The starting design was a helical minibinder of 65 residues, set against a PBS lyase from Methanobacteriaceae.

Target sequence, possibly one domain of the protein: MSDDNNNQLLKELTDDDPQKRIEAAEKLGEAKSPDAIGPLIEALNDDNPKVRYASAKALGVIGDPAIEPLVTILKSEEGNIRRYATLALKDIKSDTVVDHLVEALNDEDWSVRKFASKALGEIGNPAAVDPLIETLTDEDWGVRVAAVKALGDIGDERGIDPIKKARRAATGDKEFKKAANKALKKIPKK

Starting binder: DEEDDDDELFDLLLIFVTDDRHREALREAFEARASRGDRRGIRDILRKYAAENDISFIYDLALPQ

The predicted pose of the binder on its target:
Amino acid sequence: MSDDNNNQLLKELTDDDPQKRIEAAEKLGEAKSPDAIGPLIEALNDDNPKVRYASAKALGVIGDPAIEPLVTILKSEEGNIRRYATLALKDIKSDTVVDHLVEALNDEDWSVRKFASKALGEIGNPAAVDPLIETLTDEDWGVRVAAVKALGDIGDERGIDPIKKARRAATGDKEFKKAANKALKKIPKK
Amino acid sequence: DEEDDDDELFDLLLIFVTDDRHREALREAFEARASRGDRRGIRDILRKYAAENDISFIYDLALPQ
């Protein structure tokens, strides 16, 4: 992408027209423009939810250069922006962010804990297994479901007995038991 | 899976609905129906919340067929 095109897209990221902002975010991500990382992080606070989503997806497409700024956002006071950072890190799928996502499993915001569990499952690094096992007893139902699914996605046999224990504890909860059964089928037995 | 589609739509709603009170209401409505296996009820509340927040485009994101 030429420098003139990149500069025009950076200007369009703050255009009055939200459709132009959305398209600029998408094109800057596709171009893997390192200069766009800062502006895209600012666009995570856009008034328009499609612009916020497109900006998070663009940071994910840019990849590794966006990791350190996104990790900084995981420490933000703003729960909404922490969720967007988790989404982008999930799309990057780098092993280098696993420890940071494990820390996010203890976030005060249940939705951040849920998205961190999902991201760790998609990354698939076994370093997340023990923290995810602890997450099986989270106070939030959605977080527990995300954790059991993530353990199934990682496929590490350490998850087998803790998932069976969580399944027994889920008295009368058909959907959690179904998620636990699916996870157990994904984990090789040996 | 249809259940995985419902869960993906729910996660997209959580991304697009940033008001804490609306997110908590959505969480409660989803979990109440999910815990009893009421998947039709889930699809109904997801559609209602998407329409009320003017974000029905998430269906194109989650279900691109």

Binder helix 1 laid L12, L14, I15 and F16 across target P49, Y53, Y84, W110 and F115, while its acidic D7, E8 and D11 paired with target lysines. On helix 2, R27 met target W110 and D140, and F30, E31 and A34 gathered around target W141. Helix 3 supplied a salt bridge from R39 to target E175, and helix 4 rested F57 and L61 on target K50 and Y53. All structures and binding outcomes described here were computed, not measured.

## Variant 1

Upon L12→I/R27→E/R39→M, the complex was predicted to form far less readily than with the starting design, which remained the current lead. Binder L12 had rested on target Y53, while R27 and R39 had formed salt bridges with target D140 and E175. No reliable pose emerged. Removing both arginines and placing an acid near D140 was a plausible cause, although no edit was tested alone.

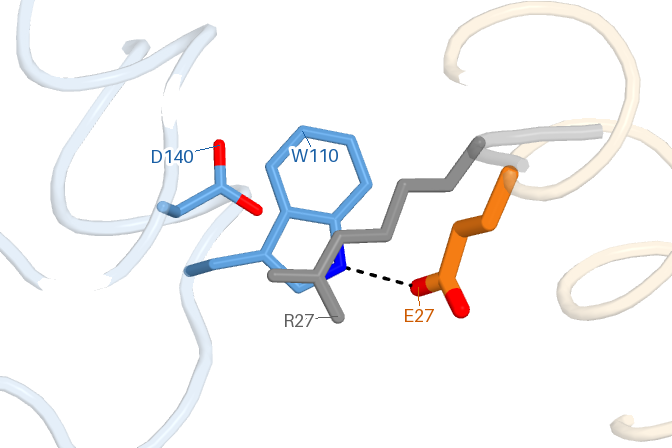
Binder R27→E beside target W110 and D140, with the old side chain gray, the new one orange and target residues blue. These views use one predicted model apiece and draw its polar contacts as dashes; the text goes by what most predictions agree on, which may be fewer bonds.

## Variant 2

Carrying R23→H/G37→A/F57→L, the binder was expected to attach far less firmly than the current lead. Binder R23 had bridged to target D109, F57 had leaned on target K50, and loop residue G37 had grazed target E175. The variant could not be placed with confidence. Histidine, shorter and mostly neutral, may have lost the bridge, and alanine may have strained the loop.

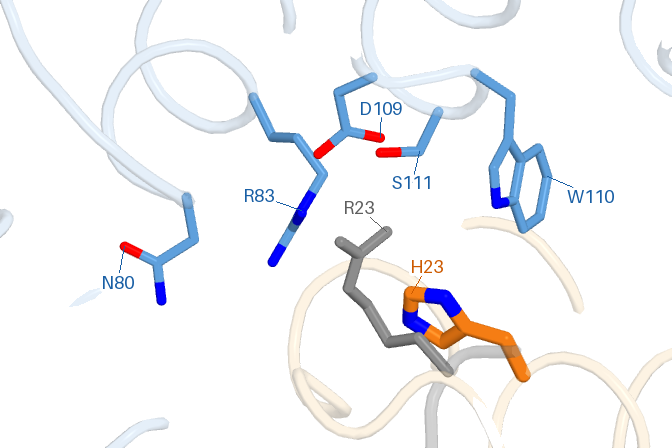
Binder R23→H with target N80, R83, D109, W110 and S111.

## Variant 3

The A34→D variant was predicted to bind less tightly than the current lead. On helix 2, alanine had sat against target W141; aspartate gave up that contact and lay near the like charge of target E175. Binder R33 replaced R39 as the partner of E175, and binder I55 reached target P49. A small nonpolar group apparently suited this spot better than an acid.

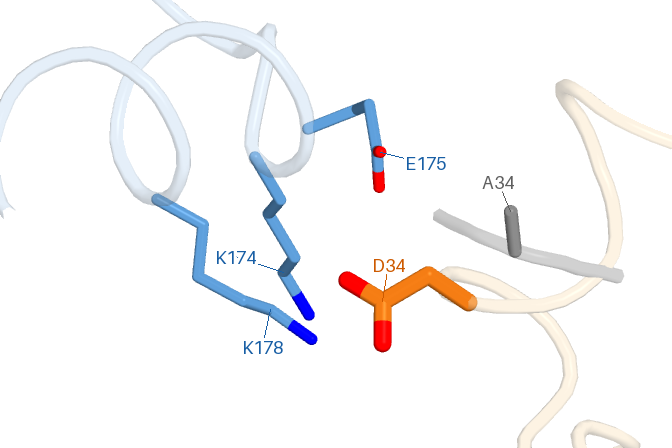
Binder A34→D near target K174, E175 and K178, with the old binder laid onto the new pose.

## Variant 4

With D11→A/L61→I, predicted affinity fell below that of the current lead. Binder D11 had paired with target K114 and K118 and lain against F115, which alanine only brushed. Binder I61 kept the leucine's contact with target Y53, although binder L12 lost its own and R23 parted from target D109. The missing acid on helix 1 seemed the likelier cause, but it was not isolated.

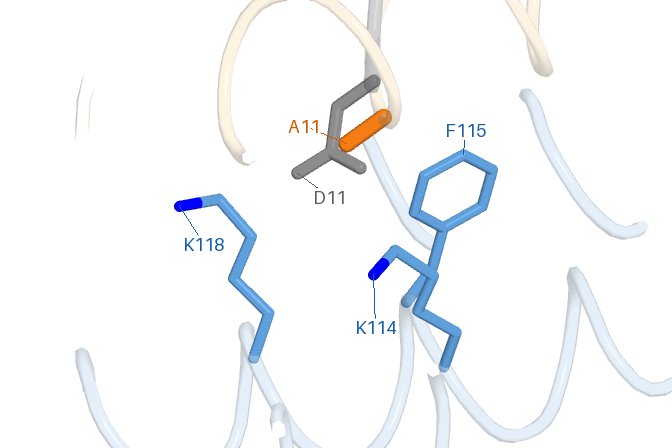
Binder D11→A with target K114, F115 and K118.

## Variant 5

For F10→Q/L12→P/L14→F, computed affinity decreased sharply relative to the current lead. All these edits lay in helix 1, where F10 had skimmed target K114, L12 had met Y53, and L14 had nestled against W110 and F115. There was no dependable pose to inspect. Proline, lacking a backbone hydrogen bond donor, may have broken the helix, and phenylalanine may have crowded the target's rings.

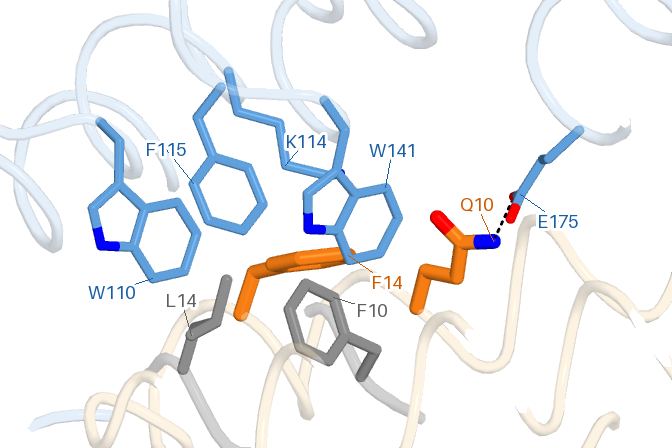
Binder L14→F/F10→Q with target W110, K114, F115, W141 and E175.

## Variant 6

The effect of T18→Y/R23→Y was to lower predicted affinity far below that of the current lead. In the loop after helix 1, Y18 touched target R52 and N80 but lacked threonine's backbone hydrogen bond to N80. Binder Y23 hydrogen bonded to target R83 and lay on W110, giving up the salt bridge to D109. Binder R27 also fitted less closely against target D140. The added aromatic bulk seemed a poor trade for the original polar contacts.

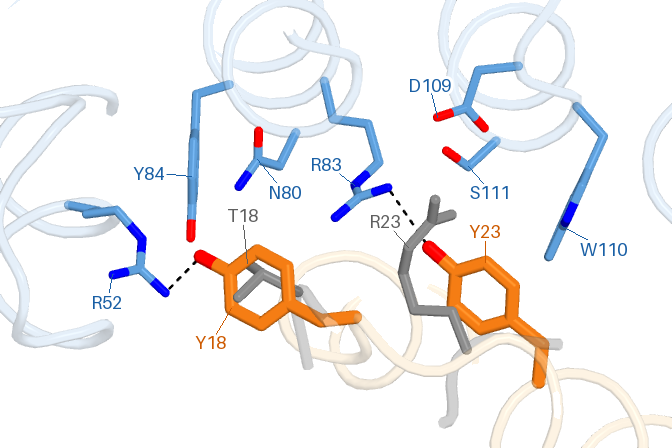
Binder R23→Y/T18→Y with target R52, N80, R83, Y84, D109, W110 and S111.

## Variant 7

Upon E31→A, the modelled complex formed about as readily as with the current lead, and the edit was not kept. Alanine preserved this helix 2 position's contact with target W141 and removed a like charge near target D140. Binder S35 gained a backbone hydrogen bond with target K174. These apparent gains made little difference, suggesting that the glutamate was neither essential nor much of a burden.

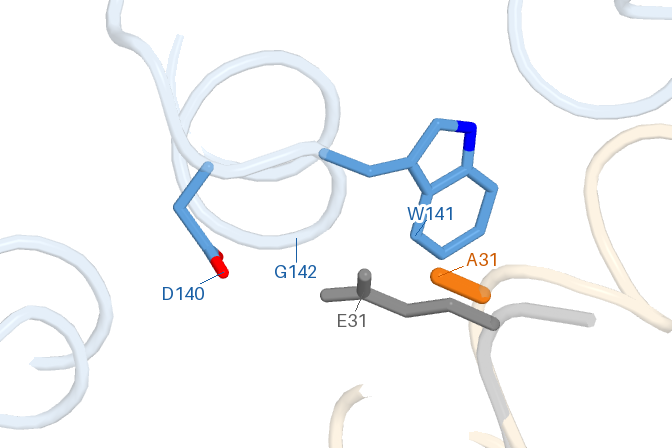
Binder E31→A with target D140, W141 and G142.

## Variant 8

Carrying E3→D, the binder was expected to attach about as firmly as the current lead, which stayed in place. The shorter acid, early in helix 1, kept the salt bridge to target K178 but lost its close fit there and its bridge to target K182. Binder T18 also lost its hydrogen bond to target N80. The exact reach of this acid seemed to matter little.

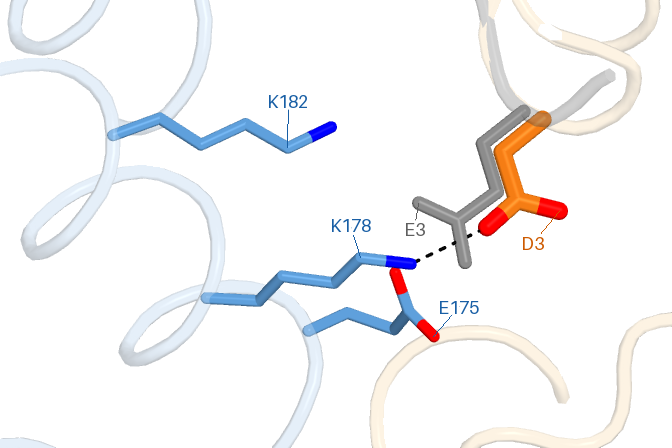
Binder E3→D with target E175, K178 and K182.

## Variant 9

The S35→G variant was predicted to bind less tightly than the current lead. Serine had only skirted target G172, D173 and K174, and glycine made no lasting contact. Elsewhere, binder F57 reached target P49 and binder E3 eased away from target K178. These small shifts did not readily explain the decline; glycine's flexibility may have destabilized helix 2.

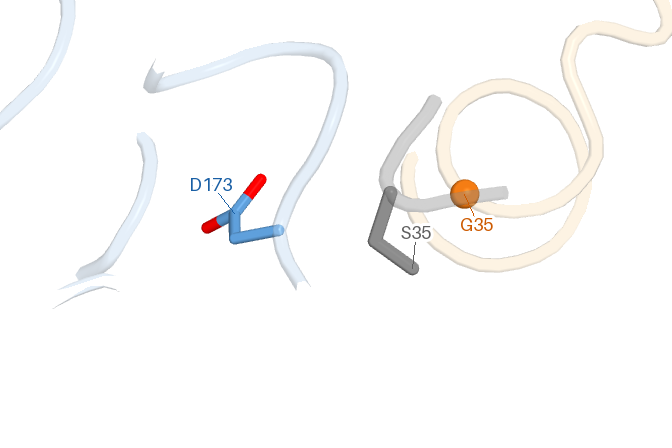
Binder S35→G beside target D173.

## Variant 10

With E8→K/R39→F/F57→W, modelled affinity dropped relative to the current lead. Binder K8 lost the glutamate's salt bridge to target K118, and F39 lay against target E175 without a charge to pair with it. Binder W57 spread over target P49 as well as K50, while binder D7 switched from target K149 to K114 and K118. The lost charge pairs may have outweighed the broader aromatic contact.

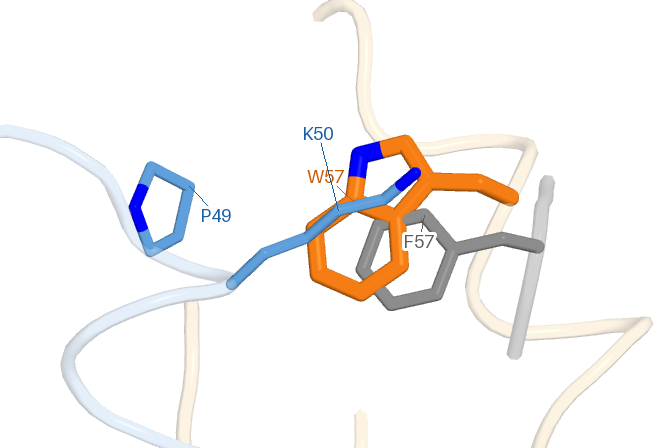
Binder F57→W with target P49 and K50.

## Variant 11

For D7→Y/E8→Q/L61→W, predicted affinity decreased relative to the current lead. Binder Y7 traded a salt bridge with target K149 for contact with W141, V145 and K149 and a hydrogen bond to E175. Binder Q8 let go of target K118, and W61 covered target K50 as well as Y53. Larger rings again added contacts, but apparently could not make up for removing acids that faced lysines.

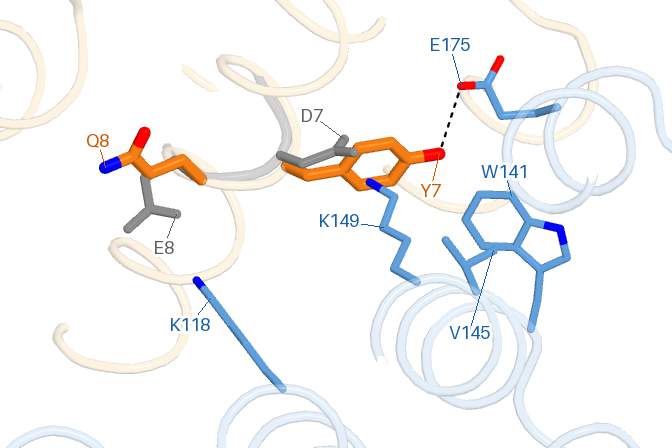
Binder D7→Y/E8→Q with target K118, W141, V145, K149 and E175.

## Variant 12

The effect of I15→L/I42→K was to raise predicted affinity, and this variant became the current lead. At the end of helix 1, L15 kept isoleucine's contacts with target Y84 and F115 and added Y53 and R83. Position 42, on helix 3, made no sustained target contact before or after. Leucine branches farther from the backbone and may have fitted the aromatic patch better, though an indirect contribution from K42 could not be excluded.

The polar contacts also rearranged. Binder D7 moved from target K149 to K114 and K118, and E31 gained a hydrogen bond to the backbone of target G142. Binder E8 lost its salt bridge and T18 its hydrogen bond.

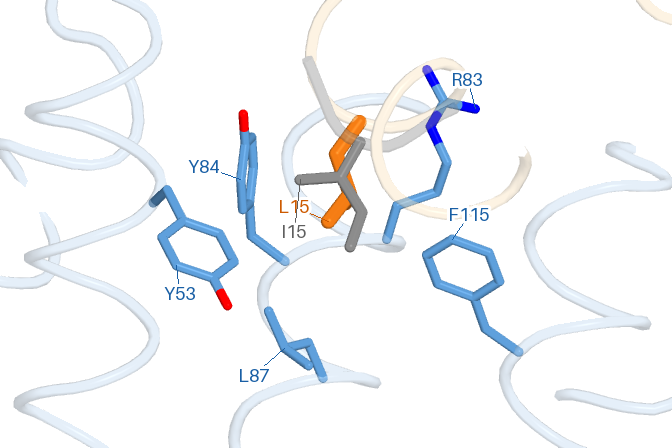
Binder I15→L with target Y53, R83, Y84, L87 and F115.

## Variant 13

Carrying F16→E/S35→A/G37→T, the binder was expected to attach far less firmly than the current lead. Binder F16 had covered target P49 and Y53, S35 had rested on target W141, and G37 had been in glancing contact with target E175. No trustworthy pose was found. A charge on the nonpolar patch was a likely liability, though replacing the loop glycine may also have hurt.

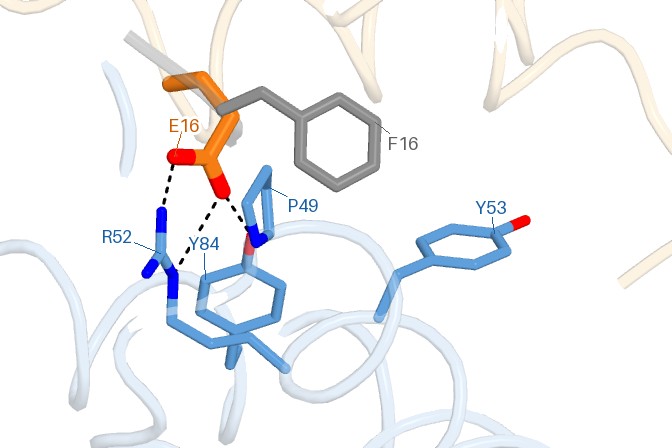
Binder F16→E with target P49, R52, Y53 and Y84.

## Variant 14

The F16→M variant was predicted to bind more tightly than the current lead and replaced it. Methionine retained the contacts with target P49 and Y53, and its backbone gained a hydrogen bond to target R52. On helix 4, I55 and F57 both settled against target P49. A flexible nonpolar chain probably let the surfaces close more snugly than the rigid ring had allowed.

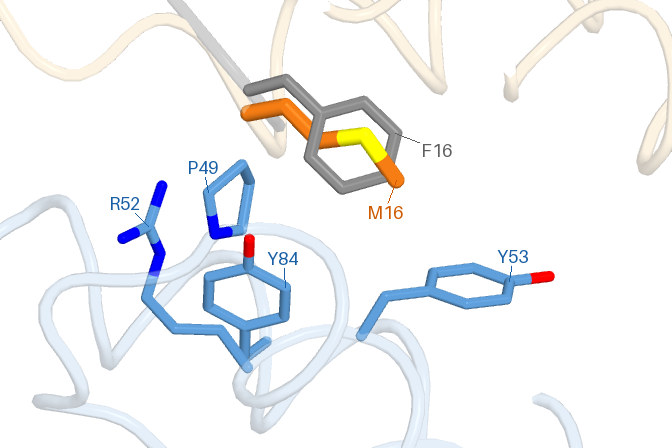
Binder F16→M with target P49, R52, Y53 and Y84.

## Variant 15

With R36→A, computed affinity stayed about where it was, and the current lead was retained. Arginine and alanine alike made only marginal contact with target E175 from helix 2. The positive charge evidently contributed little here, despite the nearby acid.

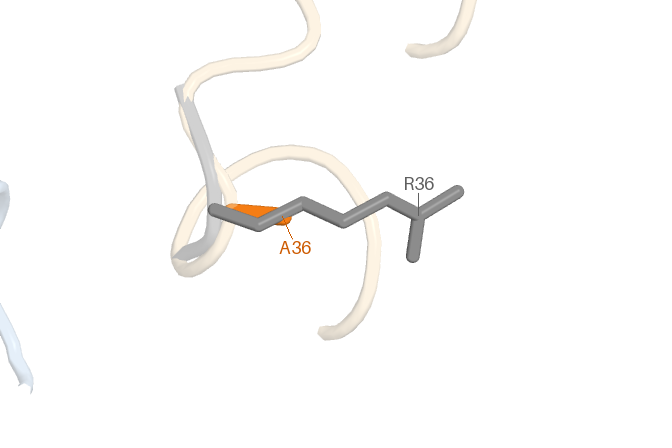
Binder R36→A, with no target residue close enough to be drawn.

## Variant 16

For S35→Q, predicted affinity roughly matched that of the current lead, which was unchanged. Glutamine kept serine's contact with target W141 and reached target D173, forming a hydrogen bond there. Meanwhile, binder L15 lost contact with target Y53. The gain at the edge and the loss in the aromatic patch may have cancelled.

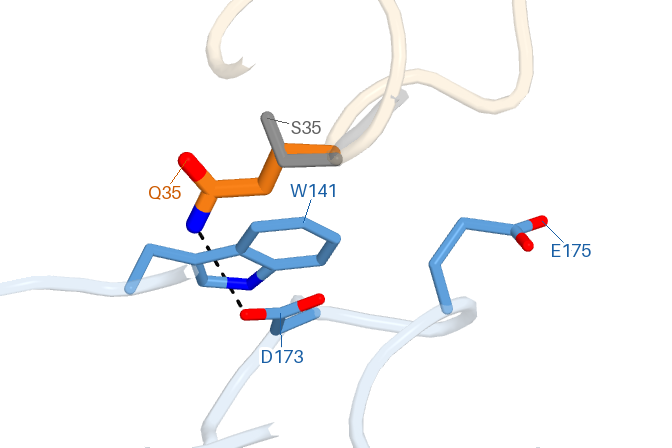
Binder S35→Q with target W141, D173 and E175.

## Variant 17

The effect of V17→I/S35→Q/L61→I was to raise predicted affinity over the current lead, and all three edits were carried forward. In the binder's loop, I17 lightly touched target N80 and R83, where valine had made no stable contact. Binder Q35 again hydrogen bonded to target D173, I61 stayed on target Y53, and this time L15 kept its Y53 contact. Since S35→Q alone had been neutral, the gain seemed to need one or both isoleucines, perhaps together with the glutamine.

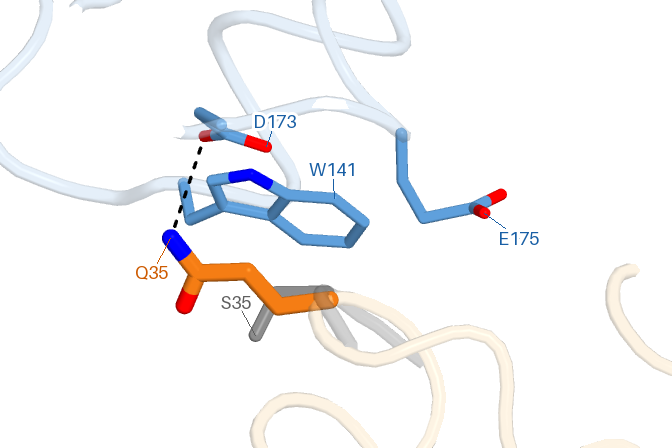
Binder S35→Q beside target W141, D173 and E175.

## The resulting design and the target's preferences

Variant 17 was the best design overall, with predicted binding far better than at the start. It carried I15→L/F16→M/V17→I/S35→Q/I42→K/L61→I, and its interface was modelled with confidence.

Final binder: DEEDDDDELFDLLLLMITDDRHREALREAFEARAQRGDRRGKRDILRKYAAENDISFIYDIALPQ

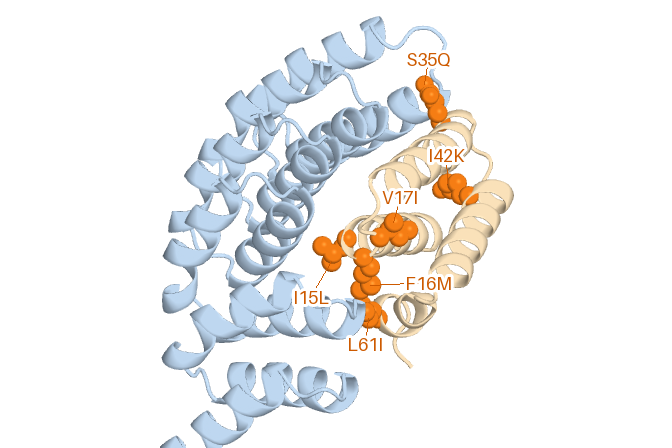
The whole final complex, with the target pale blue, the binder pale orange and side chains that differ from the start as orange spheres.

The predictions favored an intact helix 1 presenting aliphatic side chains, L12, L14, L15 and M16, to target P49, Y53, Y84, W110 and F115. Methionine at 16 was the only gain traced to a single edit. Beside this core, they favored acids at binder 7 and 11 facing target K114 and K118, and nonpolar I55, F57 and I61 along target P49, K50 and Y53.

On helix 2, the favored design kept R23 near target N80 and R27 against target W110 and D140, although neither arginine was tested alone. Around target W141, the predictions preferred alanine to aspartate at binder 34, and serine or glutamine to glycine at 35. Binder positions 3, 31 and 36 tolerated the substitutions tried.

The clearest things to avoid were an acid at binder 34 and glycine at 35. On the less direct evidence of combined edits, the predictions also disfavored proline in helix 1, acids at 16 or 27, replacing G37, and giving up salt bridges for larger aromatic rings. They favored modest reshaping of the nonpolar contacts, with complementary charges kept around them.